Researcher: The target is the YlqD protein, with this sequence: MKLLRKVQIKQVLTETKKRSMLNQFEEELRQCNREIEQMKFLLHKAIRETMNKNEQEEIRTRYMREIKKREELVKTITFKIEQLDKLILGVEIPDGTKEGIIEIKVGDPWPNWEQAPEVIVKDGIIQEIREGRNGDG

The starting binder is: NNEGKTPKEQRIDALEKEKFRMLFELFGLIDDWAKSPSSDEDLQAEDRASIARFLAFDKALQEFKAQ

Predicted starting complex, target first:
């Protein structure tokens, strides 16, 4: 008889993987900073082209709200970069689960469903498969 | 070096492992985020909440270590 069982996937934090994650965060950071600078330029231009003080203040409020949203993203991305930089190479990062097939028959120990098997991936290569214990206890 | 640890030291080790697990979940959320490019404000709010939970946990851990 065949049953489905969750399999935990883990990625090894190699130099290549860490660099890839940092590059993604750094690109997001650069994009946010570009958008902030573009909005500041557009705000300055819009204010200069408007003579009405009430209209100027409405424009400033709209632009500053969008700028502040992106400034908060910059803080979030910066925090993640700082934490990722501190991580030691070789740690195993959880990367979701997959479903596997386990076969059971009369006489088999009952599977330990609390300890899922783990597949350890390093730079796209399966490095290790850690079998969960079958229910011997 | 780990085998002579006091109960407090053992608890600190367990809490450090939980701290790293929380941090890995933050990075795993980013991988899912990159595959789902929606910049929804709700997703950004959840990301900020996850960071806040991590910081609160770390603060409590550091206070426990200082006792």
């Amino acid at each position: 008889m065949k049953l489905l069982r969750k399999v935990q996937i883990k990625q090894v934090l190699t130099e290549t993987k860490k660099r890839s994650m940092l590059n993604q965060f750094e690109e997001e950071l650069r994009q946010c900073n570009r958008e902030i600078e573009q909005m500041k330029f557009l705000l300055h231009k819009a204010i200069r082209e408007t003579m009405n003080k009430n209209e100027q203040e409405e424009i400033r409020t709209r632009y500053m709200r969008e700028i502040k949203k992106r400034e908060e993203l910059v803080k979030t991305i910066t925090f993640k970069i700082e934490q990722l930089d501190k991580l030691i190479l070789g740690v195993e990062i959880p990367d979701g689960t997959k479903e596997g097939i386990i076969e059971i028959k009369v006489g088999d120990p009952w599977p330990n469903w609390e300890q899922a098997p783990e597949v350890i991936v390093k730079d796209g290569i399966i490095q290790e498969i850690r079998e969960g214990r079958n229910g011997d206890g | 070096n780990n085998e002579g640890k006091t109960p407090k030291e053992q608890r600190i080790d367990a809490l450090e492992k939980e701290k790293f697990r929380m941090l890995f979940e933050l990075f795993g959320l980013i991988d899912d985020w990159a595959k789902s490019p929606s910049s929804d404000e709700d997703l950004q709010a959840e990301d900020r909440a996850s960071i806040a939970r991590f910081l609160a946990f770390d603060k409590a851990l550091q206070e426990f270590k200082a006792q």

Modeller: Every structure and outcome here is predicted, and none is measured.

Researcher: Assume F24N is introduced in the binder's first helix, where the phenylalanine lies against target L87, V91, E92, I93 and P94. Is binding predicted to drop?

Modeller: Yes, it's predicted to drop, and the candidate can't be placed reliably on the target. A small, polar asparagine is probably a poor replacement for a ring covering that largely hydrophobic patch.

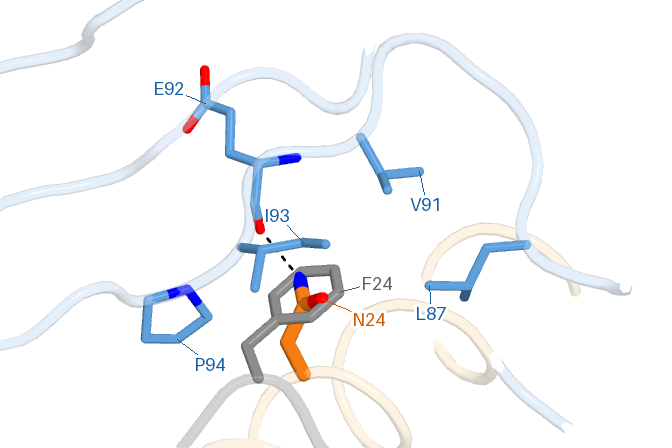
F24N beside target L87, V91, E92, I93 and P94, with the old side chain gray, the new one orange and target residues blue. Throughout, dashed lines are the polar contacts of just the one model drawn; some don't hold up in repeat predictions, and the text doesn't count them.

Researcher: Would I regret ordering F24R together with F27W? Binder F24 covers that same patch, while F27, a turn along, touches target Q83, L84 and L87.

Modeller: Probably; predicted binding gets worse, with no dependable bound structure. Arginine may bring unwelcome charge to the patch, or tryptophan may be too bulky, but their effects can't be separated here.

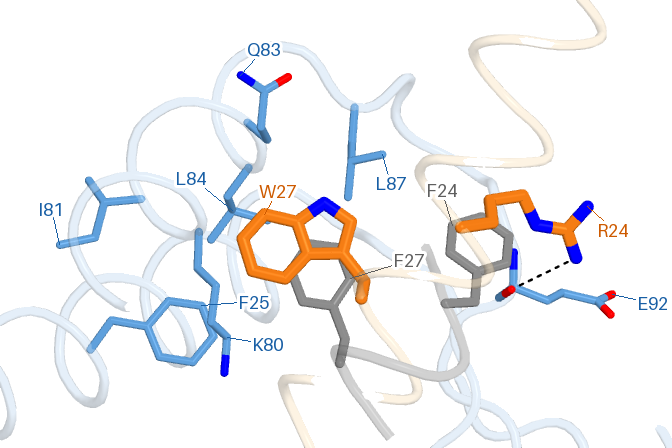
F24R and F27W with surrounding target residues, including F25, Q83, L84, L87 and E92.

Researcher: Binder L23, also in the first helix, rests against target Q83. Is the L23D candidate going to bind worse?

Modeller: Yes, worse in the prediction, and its placement is uncertain. Aspartate removes nonpolar surface and adds a charge that is likely costly to shield from water.

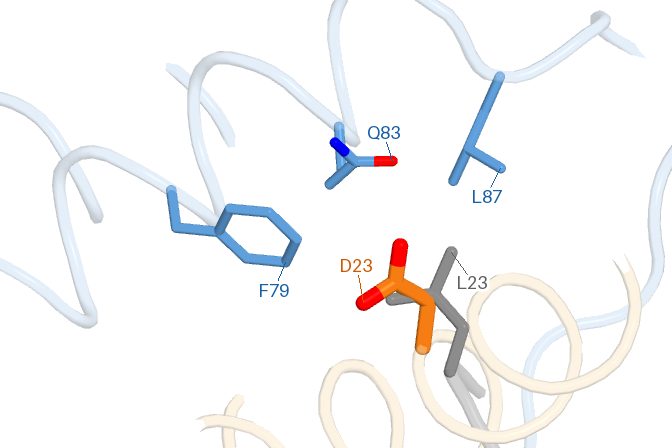
L23D near target F79, Q83 and L87.

Researcher: In the binder's second helix, F54 meets target F79. Suppose it becomes F54E. Does predicted binding fall?

Modeller: Yes, it falls, and no trustworthy pose emerges. Glutamate presumably can't replace the contact between two aromatic rings. The starting design remains the current lead.

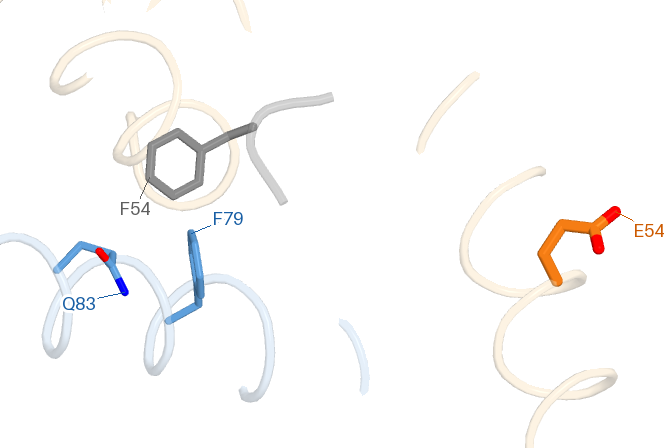
F54E laid onto the earlier design's pose, beside target F79 and Q83.

Researcher: Binder E41, in the second helix, forms a salt bridge with target K69. Is E41R a substitution I'd regret?

Modeller: Not really; predicted binding is about unchanged. Arginine finds no lasting partner on the target, which suggests the salt bridge contributes little. The substitution isn't kept.

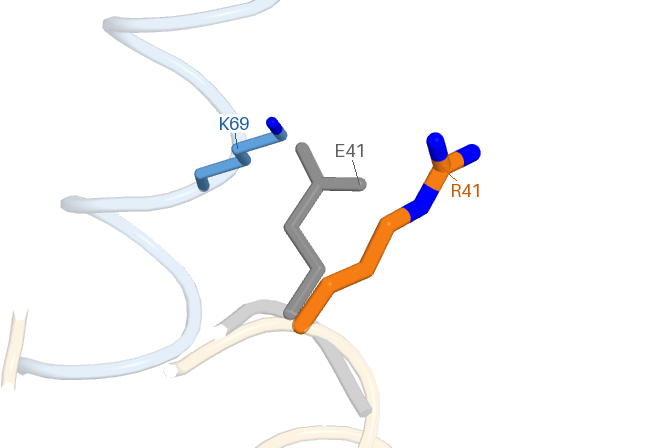
E41R and target K69.

Researcher: Binder loop residues S38 and S39 have no stable contact with the target. Will a candidate with both S38T and S39V bind worse?

Modeller: No, it's predicted to bind better, and it becomes the current lead. T38 grazes target L73, and V39 settles against target K69 and R70. Hydrogen bonds appear between the binder's L26 backbone and target K80, and between binder Q44 and the target's K69 backbone. Binder D31 also no longer sits near the like charge of target D95. Added nonpolar surface may suit the long lysine and arginine stems, though neither substitution can take the credit alone.

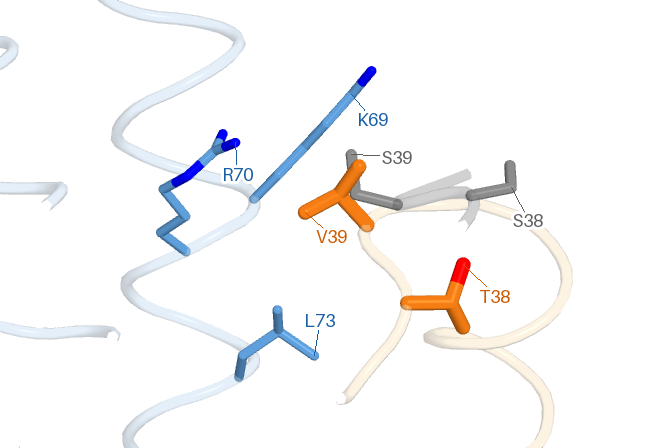
S38T and S39V near target K69, R70 and L73, with the old binder laid onto the new pose.

Researcher: In this lead, binder F20 in the first helix spans target L87, V91, E92, I93 and P94. Assume F20I is introduced. Is binding predicted to drop?

Modeller: No, it's predicted to rise substantially, making this the current lead. The binder shifts, I20 sits against target V91 and I93, and binder F24 reaches target M21. Contacts from binder V39 to target R70 and binder E41 to target K69 disappear. The compact, branched isoleucine may fit the target's strand better, letting the helix seat more favorably.

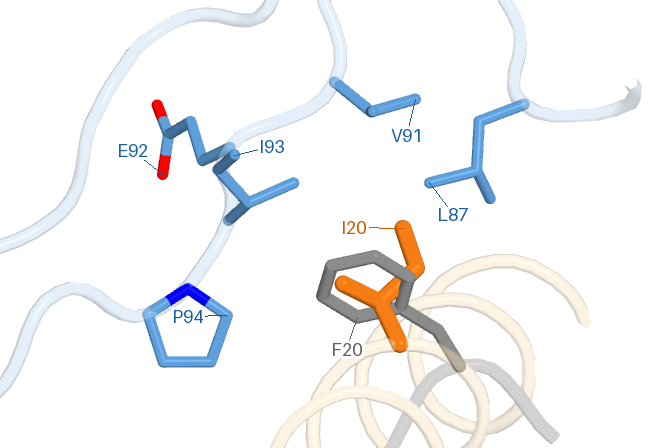
F20I beside target L87, V91, E92, I93 and P94.

Researcher: Binder L23 now touches target F79, Q83 and L87. Would I regret ordering L23N?

Modeller: Probably; computed binding is far worse. Asparagine only brushes target Q83 and L87, and the pose moves, bringing binder F27 against target L87 and binder V39 against target R70. Those gains apparently can't make up for leucine's hydrophobic packing, so L23 stays.

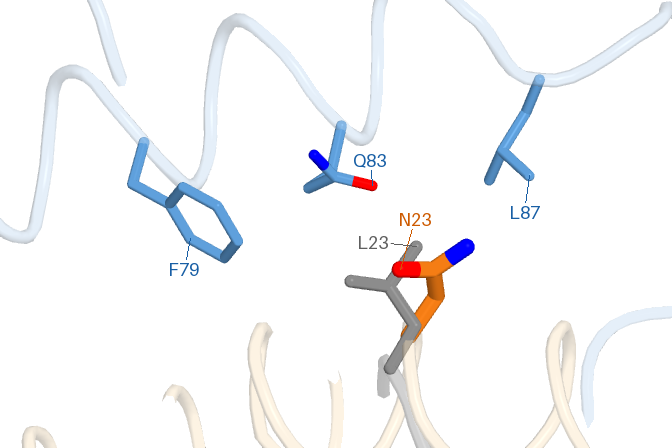
L23N with target F79, Q83 and L87.

Researcher: Binder T38 now makes only a glancing contact with target K69. Is the T38E candidate going to bind worse?

Modeller: No, about equally, by prediction. Glutamate likewise just skims K69, and binder I51 loses contact with target T76. No salt bridge appears, so the opposite charge seems to offer little here. The lead keeps T38.

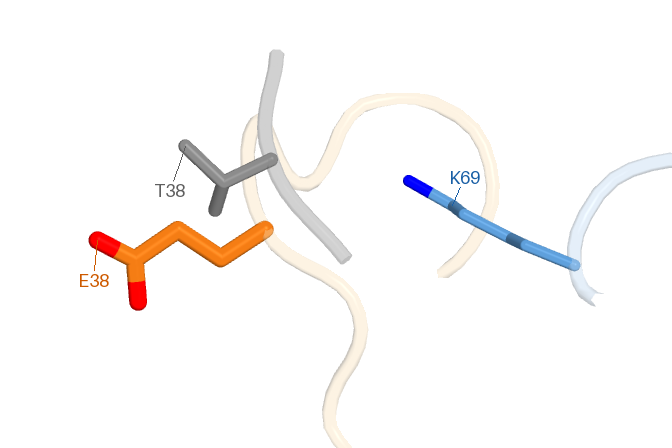
T38E next to target K69.

Researcher: Binder I20 lies against target V91 and I93. With I20Y, is binding expected to drop?

Modeller: Yes, a large drop is expected. Tyrosine meets target L87 instead, and the binder shifts. Its P37 gains target E28 and L73, and its V39 gains target R70, but its F24 and F27 lose target M21 and F25, respectively. As with phenylalanine, a large ring here seems to keep the helix from its better seating. I20 stays.

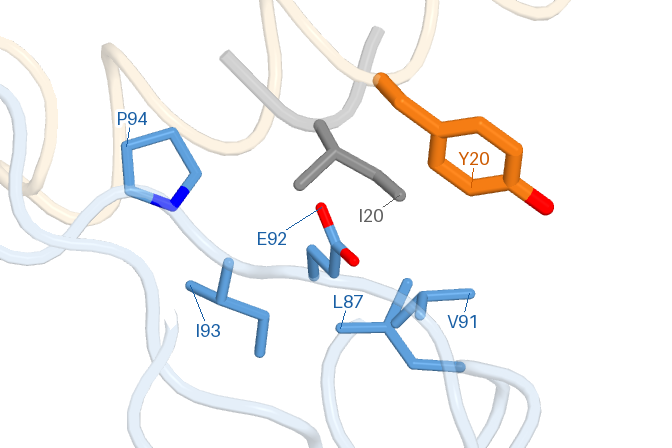
I20Y among target L87, V91, E92, I93 and P94.

Researcher: Binder V39 has just a light contact with target K69 in the current lead. Is V39I something I'd regret ordering?

Modeller: Probably; modelled binding gets worse, so valine stays. The pose changes, with I39 lying against target K69 and R70 and making a backbone hydrogen bond to K69, which binder E41 also touches. These added contacts don't explain the decline.

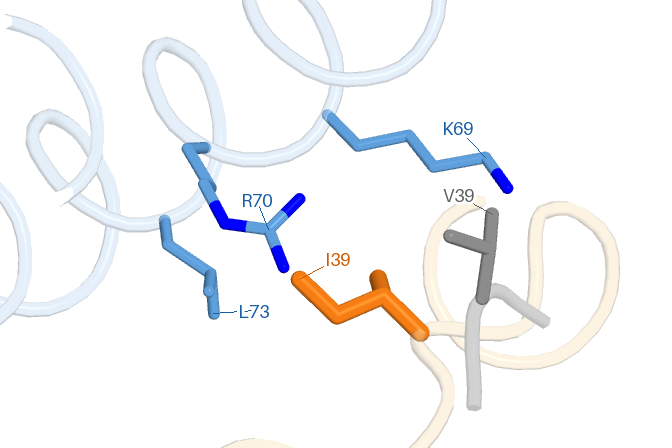
V39I near target K69, R70 and L73, with the old binder laid onto the new pose.

Researcher: Binder D47, in the second helix, pairs with target K80 in the starting design but has no regular partner now. Will D47V bind worse?

Modeller: No, it's predicted to bind better, and this candidate becomes the current lead. V47 lightly touches target T76, which binder I51 lets go of, and binder W33 gains a backbone hydrogen bond to target K69. Removing an unpaired charge near the interface may matter more than valine's modest contact.

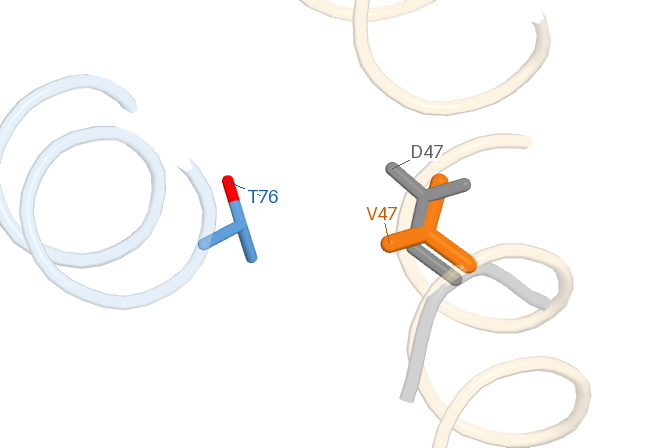
D47V beside target T76.

Researcher: Besides that hydrogen bond, W33 in the binder's first helix leans on target K69, E72 and L73. Assume W33Y is introduced. Is binding predicted to drop?

Modeller: No, it's predicted to stay level. Tyrosine keeps the backbone bond and the contacts with target K69 and L73, while binder Q44 picks up target E72. A smaller aromatic seems sufficient, though the lead retains W33.

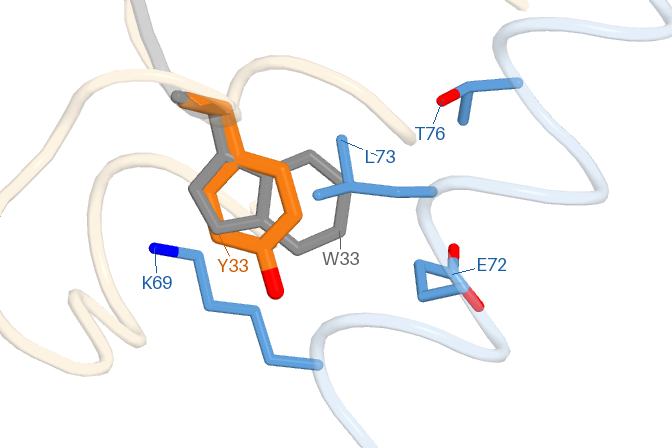
W33Y with target K69, E72, L73 and T76.

Researcher: Would I regret L23N in this lead, where binder L23 contacts target Q83 and L87?

Modeller: Probably; predicted binding again gets worse. Asparagine holds on to Q83 but loses L87. Together with the aspartate result, this suggests the position needs a hydrophobic side chain, and leucine stays.

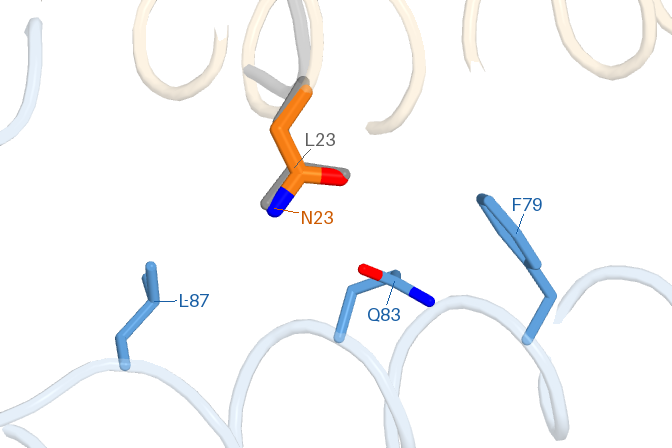
L23N alongside target F79, Q83 and L87.

Researcher: Binder V39 now nestles against target R65, E66 and K69. Is V39I going to bind worse in this setting?

Modeller: No, it's expected to bind about equally, and it isn't adopted. I39 only grazes target R65. Binder T38 gives up its backbone hydrogen bond to target K69, but meets target R65 and E66 and hydrogen bonds to the latter. The loop appears to trade one set of contacts for another.

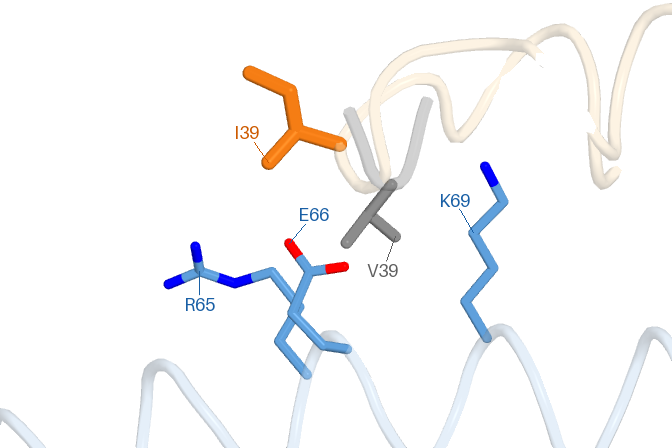
V39I beside target R65, E66 and K69.

Researcher: Suppose that valine, against the same target residues, is replaced through V39Y. Does predicted binding fall?

Modeller: No, it holds level in the prediction. Tyrosine makes no persistent contact, and binder T38 makes the same exchange toward target R65 and E66, which may compensate. The lead keeps V39.

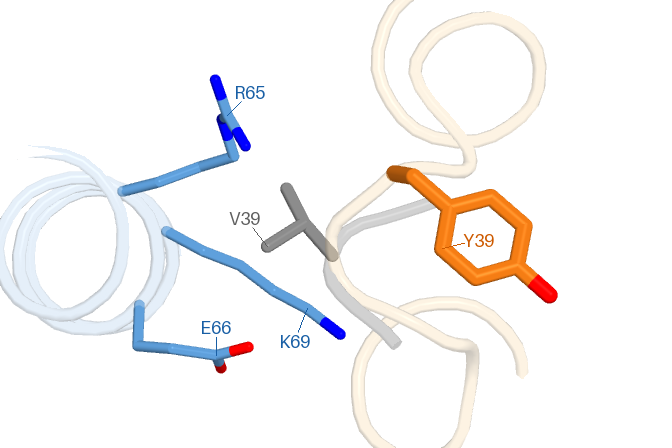
V39Y with target R65, E66 and K69.

Researcher: Binder L55, in the second helix, rests on target F79. Would I regret ordering L55N?

Modeller: Not really; computed binding is essentially unchanged. Asparagine only just reaches F79, while binder L23 comes into contact with that ring, perhaps covering for the loss. The substitution isn't carried forward.

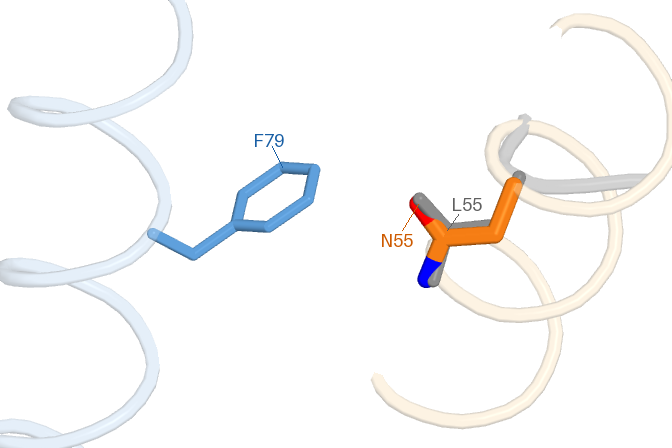
L55N next to target F79.

Researcher: Binder I30, in the first helix, touches target T76 and K80. Is the I30S candidate going to bind worse?

Modeller: No, about equally, as modelled. Serine still meets K80 but loses T76, and the salt bridge from binder D31 to target K80 goes too. Those interactions seem dispensable here. The lead keeps I30.

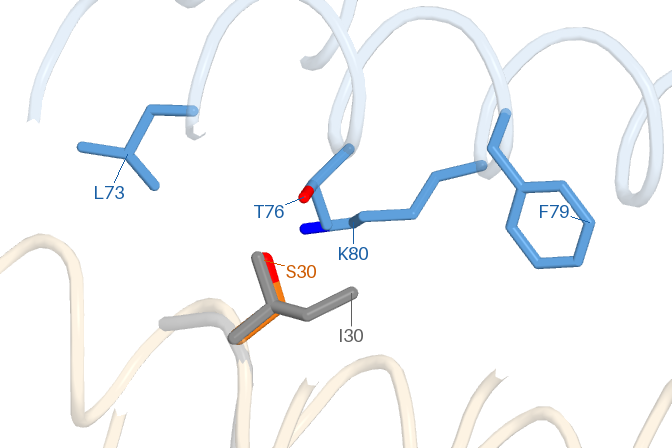
I30S among target L73, T76, F79 and K80.

Researcher: Which design comes out best overall?

Modeller: The one carrying F20I, S38T, S39V and D47V. It's predicted to bind far better than the start, and its interface is modelled with confidence. Its sequence is: NNEGKTPKEQRIDALEKEKIRMLFELFGLIDDWAKSPTVDEDLQAEVRASIARFLAFDKALQEFKAQ

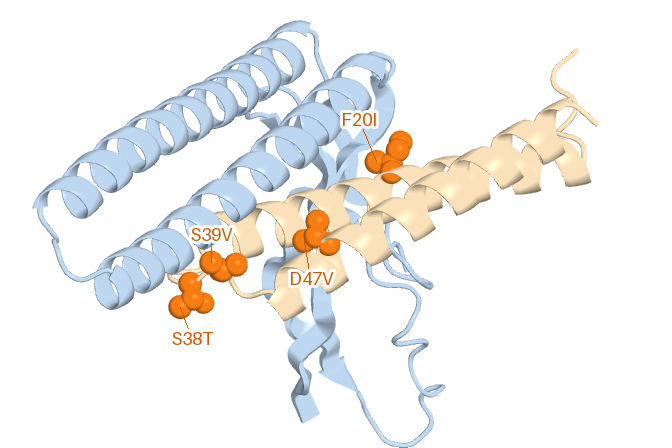
The whole final complex, with the target pale blue, the binder pale orange and the side chains changed by F20I, S38T, S39V and D47V as orange spheres.

Researcher: What does this target want from a binder?

Modeller: The predictions favor a hydrophobic face on the binder's first helix. That means a compact, branched isoleucine at 20 against target V91 and I93, leucine at 23 against target Q83 and L87, and phenylalanine at 24 against target M21, L87, I93 and P94. Binder F27 extends that face to target F25 and K80, though it is never changed alone. On the second helix, they favor phenylalanine at 54 against target F79, and valine over an unpaired aspartate at 47.

Near target K69, either tryptophan or tyrosine serves at binder position 33, and threonine with valine at 38 and 39 is preferred to two serines. That loop tolerates several substitutions, but extra bulk at 39 brings no predicted gain and can hurt. Binder positions 30, 41 and 55 each accept the one substitution tried. What the predictions disfavor most clearly is an aromatic ring at 20, or a polar or charged replacement at 23, 24 or 54.